# Designing a minibinder against a DUF6933 domain

A surface that mixes aromatic and aliphatic side chains with acidic and basic ones poses a double problem. A binder must cover the nonpolar groups closely enough to exclude water, yet leave each nearby charge either solvated or suitably paired. Such a site, largely helical, is found on the target considered here, a DUF6933 domain-containing protein from Actinomycetes. All structures and changes in binding described below are computed, not measured in the laboratory.

Target sequence: MLIVRATKKLLRLAGPSTTRDDDRGTTLLGPWYATVLFWRPRAALLVNETTLLPVLLPLAPAATLTSRIAEQISTALTVYQAPVSFVDQERQHMQTAQLGGTANRSVVGVMTEFTRLAEIHHHDDSTVDLVELSAWLAATPCSPLYSRNVSPDRELIARLEAITT

Starting binder, 88 residues: SEEAERLLREADEILREYREKVRRGEEPDTPEAMYRLMEIVAELLGKNRKDKEGLRRIIEALRATVEETGSSSLEYFLDFLERLLRRL

This is the structural model for those sequences.
């Protein structure tokens, strides 16, 4: 089961919270935090609680958001060369999903920083490539990681290497 | 501007303290240095100022510090600031 811990802004657009604050679900990377970016078109920003890995995707249509989140997470893991067995396990866990409220202030703080950085790339007259921007954000030094792998992409890679050795 | 000059002096002080610790054979607080520098960068780029020249000055001072100290974490932070500058 995938837990999506959404900001109030996103819950208003995606639906009510249906899970407890202490529910971590079953995904191997744990919960994903989510917020909305009020761009045209609207985007959703996901941040993994364990690695702080960011994933951006289109918000609309809201009815398919949860399944498209699962697909985008799986694609991102494949880009970072996660073992096929790991991706398949995460896909199985993400077949069911529930929305919750945010609980971890450190992750919310990282989401705020990613939002500010993403706004730098969101120029008035340019098309934003959400896959490219997700990769750019993933290479950003994040304060909770400064004493470890510094950036979310390195944190994920280190975690995946530990699993495969 | 006067605010930008203050921010640049703060960045220079952080990096000077960092280099001095390394020169004495002491372990510098690299996470704290990155945190303080990121706050300065955020202020330089905030409120639609987007002070490219201020960011270039910080990048130059940080590059010199990385070259002297060999810090891999500061080198990664330097690479990020260079990527950020290209997006401004």
């Amino acid at each position: 089961m995938l837990i999506v811990r959404a900001t109030k802004k996103l819950l208003r657009l995606a639906g009510p919270s249906t899970t407890r604050d202490d529910d971590r679900g079953t995904t191997l990377l744990g919960p994903w935090y989510a917020t909305v970016l009020f761009w045209r078109p609207r985007a959703a920003l996901l941040v993994n609680e364990t690695t702080l890995l960011p994933v951006l995707l289109p918000l609309a249509p809201a009815a398919t958001l949860t399944s498209r989140i699962a697909e985008q997470i799986s694609t991102a893991l494949t880009v970072y060369q996660a073992p096929v067995s790991f991706v398949d396990q995460e896909r199985q866990h993400m077949q069911t999903a529930q929305l919750g409220g945010t609980a971890n202030r450190s992750v919310v703080g990282v989401m705020t920083e990613f939002t500010r950085l993403a706004e730098i790339h969101h120029h008035d007259d340019s098309t934003v490539d959400l896959v490219e921007l997700s990769a750019w954000l993933a290479a950003t030094p994040c304060s909770p990681l400064y004493s470890r792998n510094v950036s979310p992409d390195r944190e994920l890679i280190a975690r995946l290497e530990a699993i495969t050795t | 501007s006067e605010e930008a000059e203050r921010l640049l002096r703060e960045a220079d002080e952080i990096l000077r303290e960092y280099r001095e610790k390394v020169r004495r054979g002491e372990e510098p607080d690299t996470p704290e240095a990155m945190y303080r520098l990121m706050e300065i960068v955020a202020e330089l780029l905030g409120k639609n100022r987007k002070d490219k020249e201020g960011l270039r000055r910080i990048i130059e001072a940080l590059r010199a510090t990385v070259e002297e100290t060999g810090s891999s974490s500061l080198e990664y932070f330097l690479d990020f600031l260079e990527r950020l500058l290209r997006r401004l």

The binder meets the target mainly through its helices 2 and 4. Each variant is made from the best design so far, the current lead, and compared with it. The starting binder is the first lead.

## Variant 1: M34V and Y35M

Binder residues Met34 and Tyr35, neighbors in helix 2, both rest against the target's Tyr146. Mutating them to valine and methionine is likely a major setback for predicted binding. No reliable bound arrangement emerges. The shorter valine and the missing aromatic ring may leave Tyr146 poorly covered, although the two effects cannot be separated.

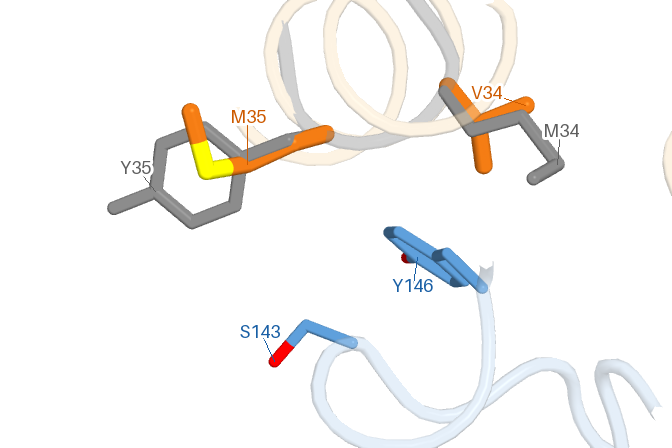
M34V and Y35M, overlaid on the earlier design's pose near Ser143 and Tyr146, with old side chains gray, new ones orange and target residues blue. Each close-up shows one of several predicted models, with close polar atoms joined by dashes; some don't hold up in repeat predictions, and the text doesn't count them.

## Variant 2: P31A and M38L

Also in helix 2, Pro31 lies against the target's Tyr146 and Ser147, while Met38 only grazes Pro141 and Tyr146. The P31A/M38L variant is expected to bind far less strongly, and its position on the target is uncertain. Proline rings often stack well on aromatic faces, so losing one is a plausible cause, but M38L may contribute.

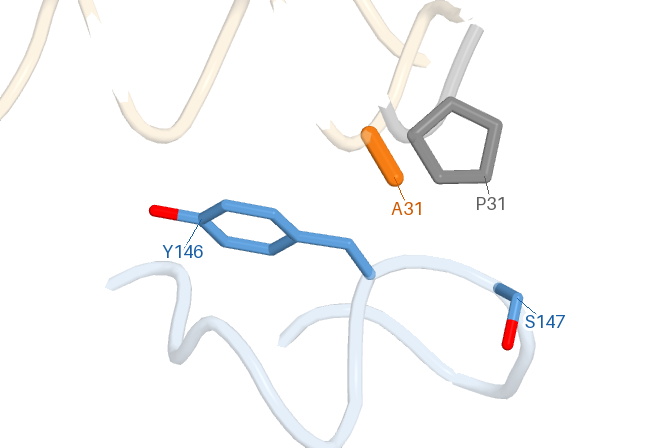
P31A beside target residues Tyr146 and Ser147.

## Variant 3: R87N

Arg87, in binder helix 4, lies across the target's His121 and Trp136, hydrogen-bonds to that histidine and forms a salt bridge with Glu132. Taken on its own, R87N appears to disfavor modelled binding strongly. Asparagine retains only the packing against His121. Being short and neutral, it presumably cannot replace a side chain that both covers a ring and reaches a carboxylate.

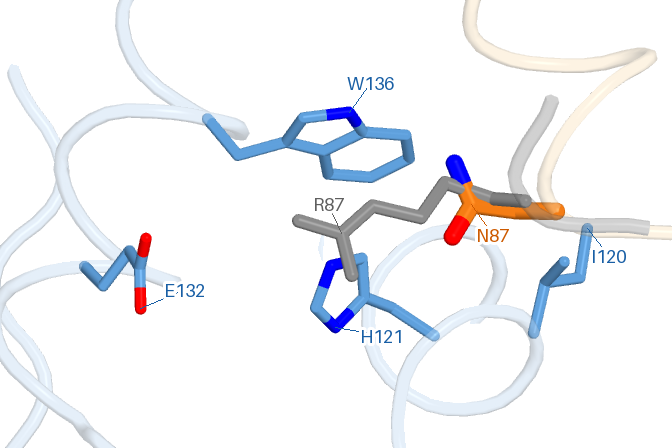
R87N with target residues Ile120, His121, Glu132 and Trp136.

## Variant 4: M34F

This mutation exchanges the flexible Met34, which touches the target's Tyr146, for an aromatic ring. Swapped into the current lead, M34F is predicted to impair binding severely. Phenylalanine keeps the Tyr146 contact and adds Val150, so lost contacts are not the explanation. Methionine may adapt to a space that suits neither a rigid ring nor the branched valine tried earlier.

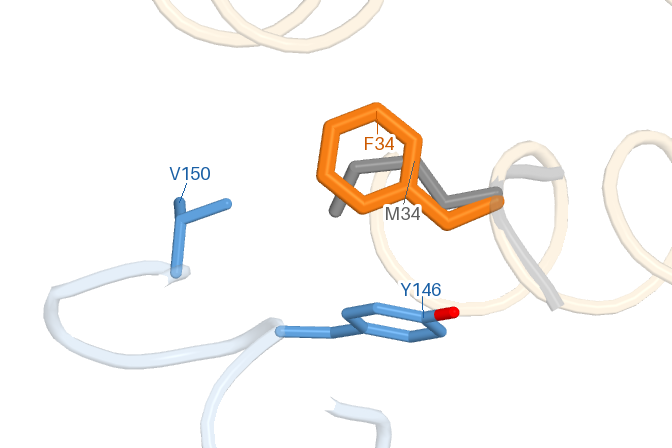
M34F near the target's Tyr146 and Val150.

## Variant 5: K50L and L84I

Binder Lys50 sits in a loop without a persistent target contact, and Leu84, in helix 4, leans on the target's Trp136. Together, K50L and L84I push predicted binding sharply downward. Leu50 makes no lasting contact either. Ile84 still meets Trp136, but the binder's Phe80 no longer does. Branching close to the backbone may disturb this cluster, though K50L could equally be responsible.

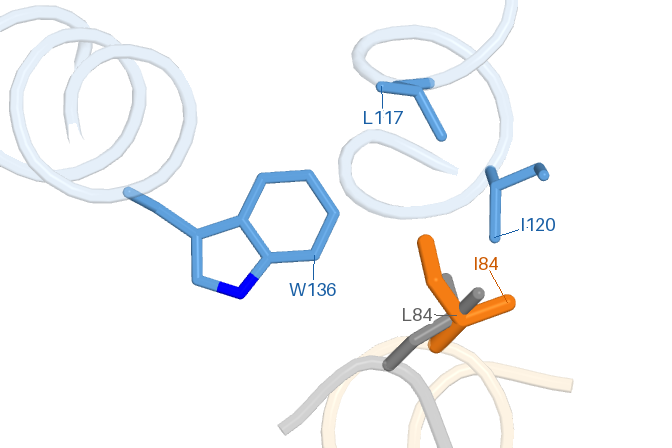
L84I among target residues Leu117, Ile120 and Trp136.

## Variant 6: F80A and R87M

Phe80, in helix 4, nestles among the target's Leu117, Trp136, Thr140 and Pro141, while Arg87 engages His121, Glu132 and Trp136. The F80A/R87M binder is predicted to hold the target much more loosely than the current lead does. It cannot be placed with confidence. Alanine would leave a largely nonpolar patch uncovered, and methionine cannot form a salt bridge, so either mutation could be costly.

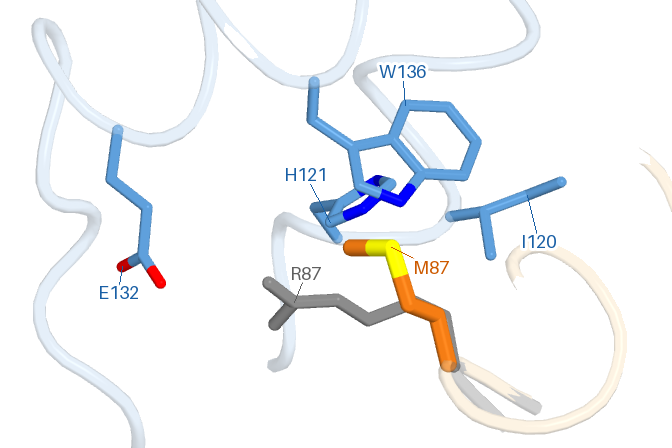
R87M, overlaid on the earlier design's pose, with target residues Ile120, His121, Glu132 and Trp136.

## Variant 7: K50E

Here the charge of loop residue Lys50, which has no stable partner on the target, is reversed. K50E is likely a serious setback for computed binding. Glutamate finds no partner either, so direct contacts do not explain the result. An effect on loop shape or longer-range electrostatics is possible, and K50L may therefore have mattered in variant 5.

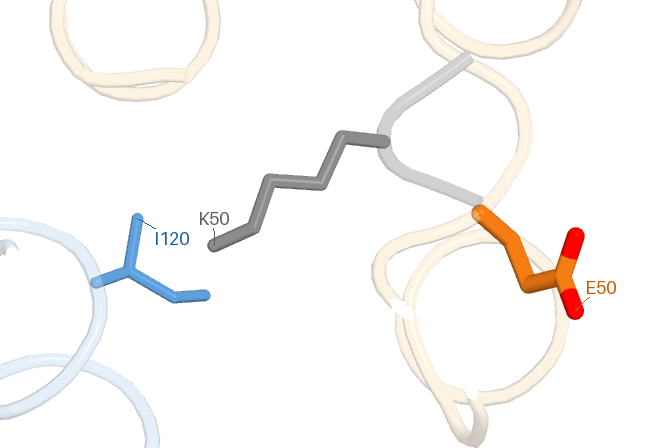
K50E and the target's Ile120.

## Variant 8: A42R

Ala42, in binder helix 2, makes no sustained contact with the target. The A42R variant is predicted to bind more strongly, and it becomes the current lead. Arginine forms a salt bridge with the target's Glu113 and lies along Arg116. That brings positive charges close together, but the new ion pair and packing apparently outweigh the repulsion.

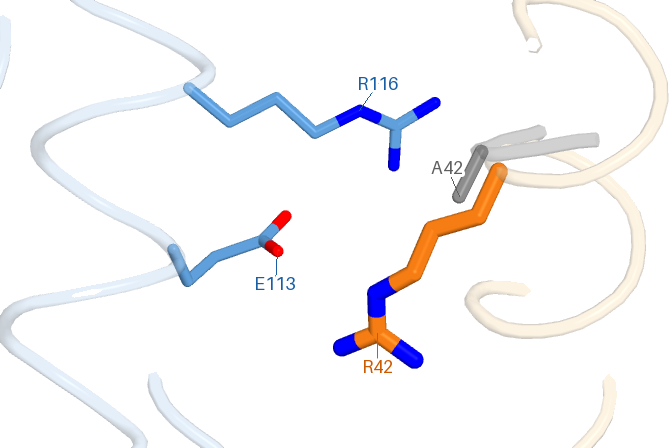
A42R with the target's Glu113 and Arg116.

## Variant 9: M38F and K50P

In the current lead, Met38 brushes the target's Glu113 and Tyr146, and Lys50 just reaches His123. Taken together, M38F and K50P appear to disfavor modelled binding heavily. Phe38 only skims Thr140, Pro141 and Tyr146, and Pro50 holds no contact. These small differences explain little, although every variant lacking Lys50 has fared poorly.

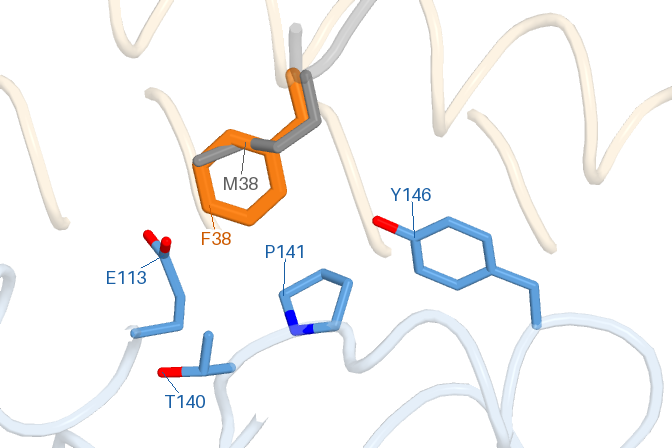
M38F near target residues Glu113, Thr140, Pro141 and Tyr146.

## Variant 10: Y35S and R42T

Binder Tyr35 now covers the target's Ser143 and Tyr146, while Arg42 pairs with Glu113 and rests on Arg116. Introduced into the current lead, Y35S and R42T are expected to impair binding greatly. Ser35 keeps only Tyr146, and Thr42 loses the salt bridge and scarcely reaches Arg116. In helix 4, Leu84 gains contact with Trp136 as Leu88 leaves Ile120. Both replacements may simply be too short.

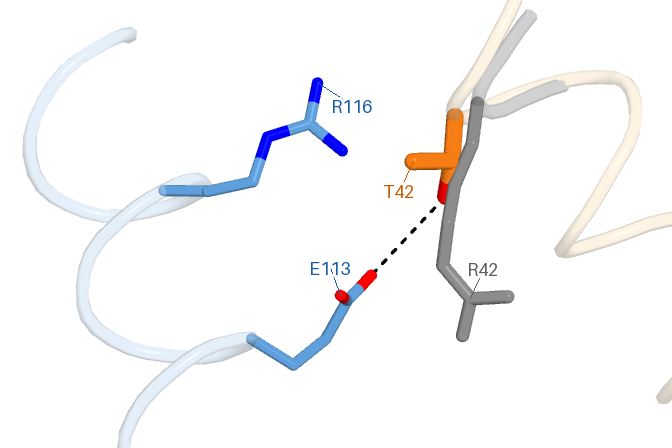
R42T beside target residues Glu113 and Arg116.

## Variant 11: F80E and R83Q

Phe80 occupies the target patch around Leu117 and Trp136, and the binder's Arg83, a helical turn away, hydrogen-bonds to the backbone of Ala139. The F80E/R83Q pair pushes predicted binding downward. The binder adopts a different pose, with Glu80 near the like-charged Glu113 and Gln83 lacking a regular partner. The cost of burying a carboxylate on a nonpolar surface may drive this shift.

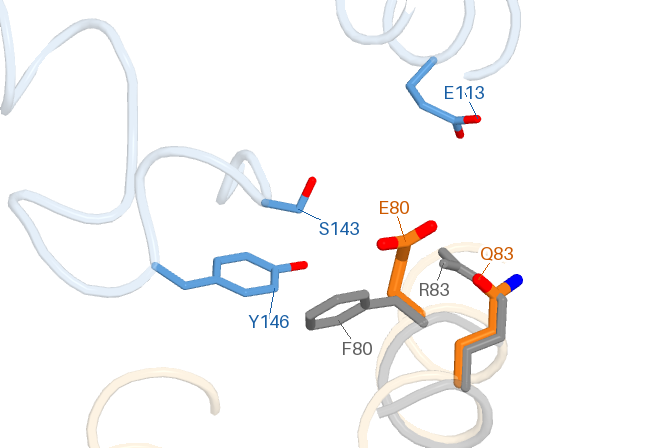
F80E and R83Q, with the old binder overlaid on the new pose, near target residues Glu113, Ser143 and Tyr146.

## Variant 12: M38P and Y76H

Met38 touches the target only lightly. Tyr76, in helix 4, lies against the target's Val150, Ser151 and Arg154 and hydrogen-bonds to Ser151 and the Ala139 backbone. With M38P and Y76H, computed binding is far looser than in the current lead, and no dependable pose is found. Proline may distort helix 2 by breaking its backbone hydrogen bonding, while histidine offers less nonpolar surface than tyrosine.

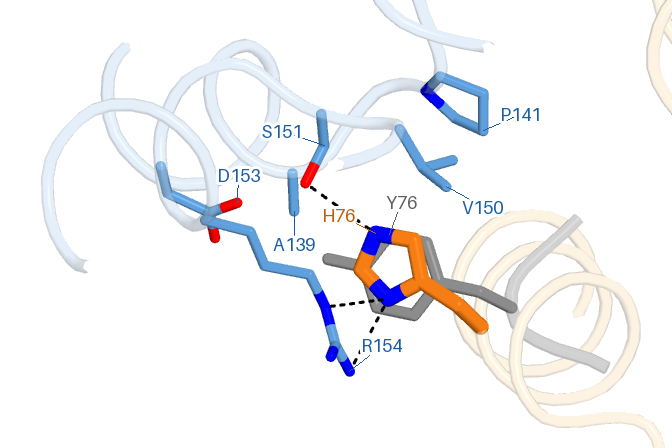
Y76H with target residues Ala139, Pro141, Val150, Ser151, Asp153 and Arg154.

## Variant 13: F77D

The ring of Phe77, in binder helix 4, sits against the target's Pro141. F77D is predicted to be a severe setback. The complex has no well-defined arrangement. This single mutation suggests that the position needs nonpolar bulk, since aspartate is small, costly to remove from water and a poor helix former.

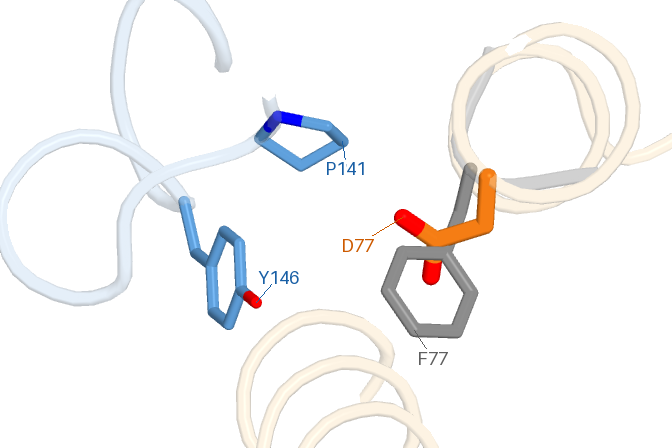
F77D near the target's Pro141 and Tyr146.

## Variant 14: R83N

This time Arg83, the binder's hydrogen-bond donor to the target's Ala139 backbone, is mutated alone. The R83N variant is expected to bind much less strongly. Asparagine loses that bond and merely grazes Trp136, while Leu84 gains contact with Trp136 and Leu88 loses Ile120. An amide can donate hydrogen bonds, but it seems to lack the reach needed here, as with glutamine earlier.

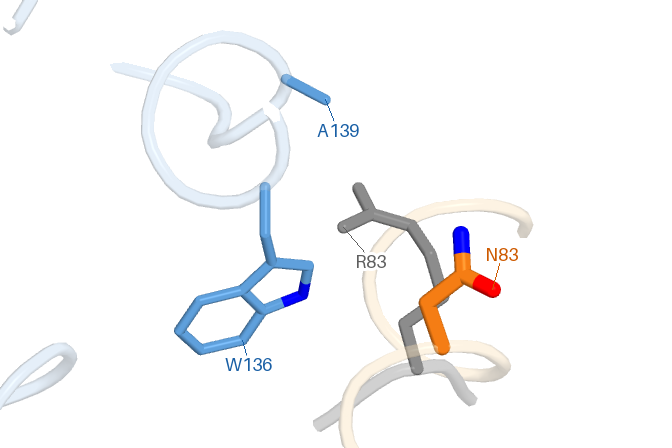
R83N with target residues Trp136 and Ala139.

## Variant 15: E27K and L45A

Both positions lie in binder loops. Glu27 has no lasting target contact, and Leu45 only brushes the target's Arg116. Taken as a pair, E27K and L45A appear to favor modelled binding, and both pass into the current lead. Neither new side chain holds a contact, so the cause is unclear. A more positive binder or a less crowded loop might help.

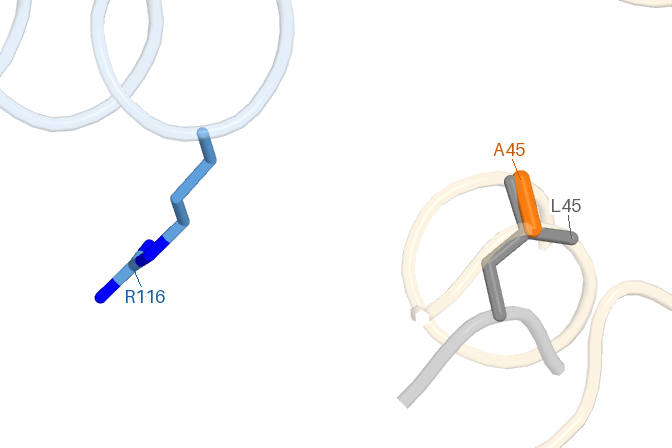
L45A beside the target's Arg116.

## Variant 16: L7K and S72P

Neither Leu7, in binder helix 1, nor Ser72, in helix 4, makes steady contact with the target. Placed in the current lead, L7K and S72P are predicted to boost binding, and both are kept. The new residues do not engage the target either, but the binder's Lys47 now packs against the target's Glu119 and forms a salt bridge with it. A subtle repositioning may be responsible, though it cannot be assigned to either mutation.

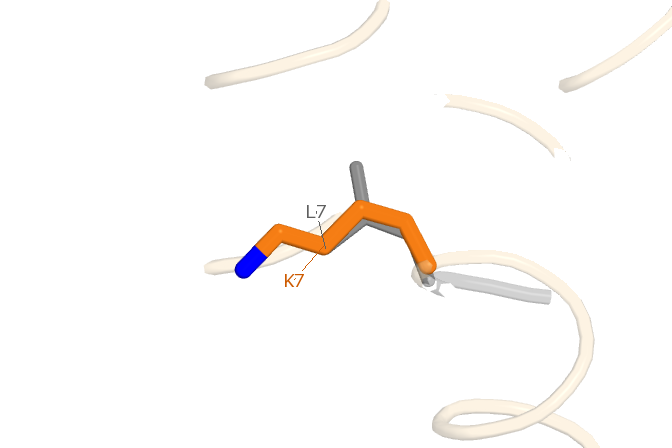
L7K, with no target residue close enough to be drawn.

## Variant 17: R83Y and R87Q

Binder Arg83 still bonds to the target's Ala139 backbone, and Arg87 spans His121 and Trp136 while pairing with Glu132. Combined, R83Y and R87Q push expected binding steeply downward. No convincing pose remains. Both replacements can form hydrogen bonds, but neither has arginine's charge or flexible reach, consistent with earlier results at these positions.

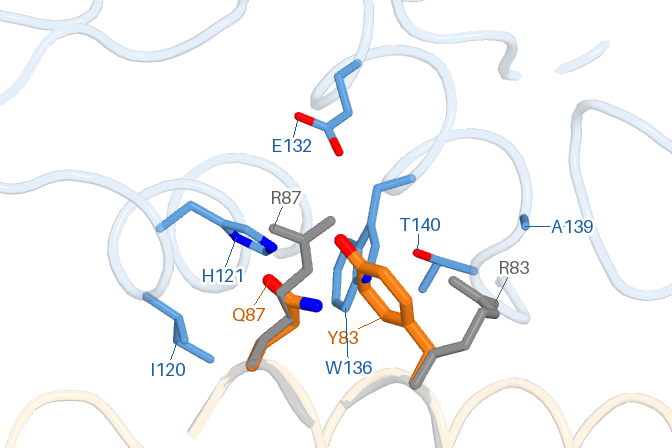
R83Y and R87Q, overlaid on the earlier design's pose, with target residues Ile120, His121, Glu132, Trp136, Ala139 and Thr140.

## Variant 18: M38D and Y76L

Met38 skims the target's Pro141 and Tyr146, and Tyr76 now rests on Val150 and Arg154 without its earlier hydrogen bonds. In predicted binding, the M38D/Y76L variant is probably indistinguishable from the current lead, which is retained. Leu76 preserves the packing, while Asp38 sits near the like-charged Glu113. Elsewhere, Arg83 gains contact with Trp136 and Leu84 loses it. Unless opposing effects cancel, neither methionine at 38 nor an aromatic ring at 76 seems essential.

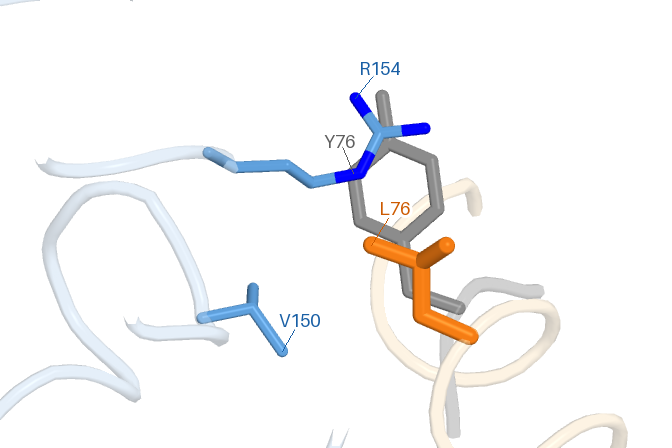
Y76L with target residues Val150 and Arg154.

## What the target asks of a binder

The best design overall is variant 16, which carries L7K, E27K, A42R, L45A and S72P. It is predicted to bind far better than the starting binder, with a confidently modelled interface that also includes a hydrogen bond from the Ala45 backbone to the target's Arg116.

Final sequence: SEEAERKLREADEILREYREKVRRGEKPDTPEAMYRLMEIVRELAGKNRKDKEGLRRIIEALRATVEETGSPSLEYFLDFLERLLRRL

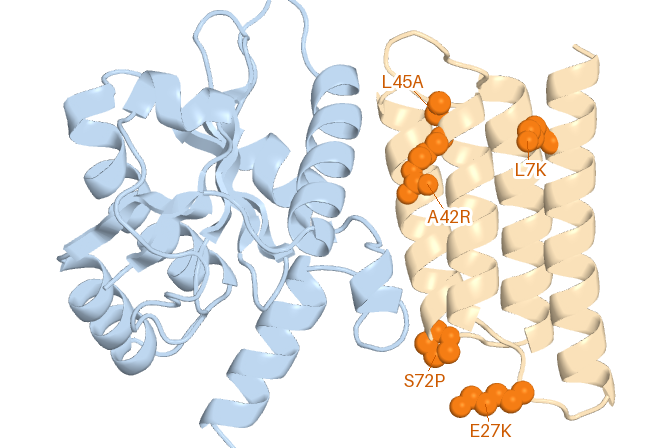
The final complex, with the target pale blue, the binder pale orange and side chains that differ from the start shown as orange spheres.

The predictions favor a nonpolar center in binder helix 4, with Phe77 on the target's Pro141, Phe80 over Leu117, Trp136, Thr140 and Pro141, Leu84 on Trp136, and Leu88 on Ile120. At position 76, leucine appears able to replace tyrosine against Val150 and Arg154. In helix 2, they favor keeping Pro31, Met34 and Tyr35 around the target's Tyr146, although only Met34 is tested alone.

Around this center, the predictions favor long, positively charged binder side chains: Arg42 for the target's Glu113, Lys47 for Glu119, Arg87 for Glu132 and Arg83 for the Ala139 backbone. They also favor retaining Lys50, for reasons its contacts do not reveal. They argue against small or acidic residues at 77 and 80, shorter neutral substitutes for the interface arginines, and a rigid ring at 34, even one that touches more of the target.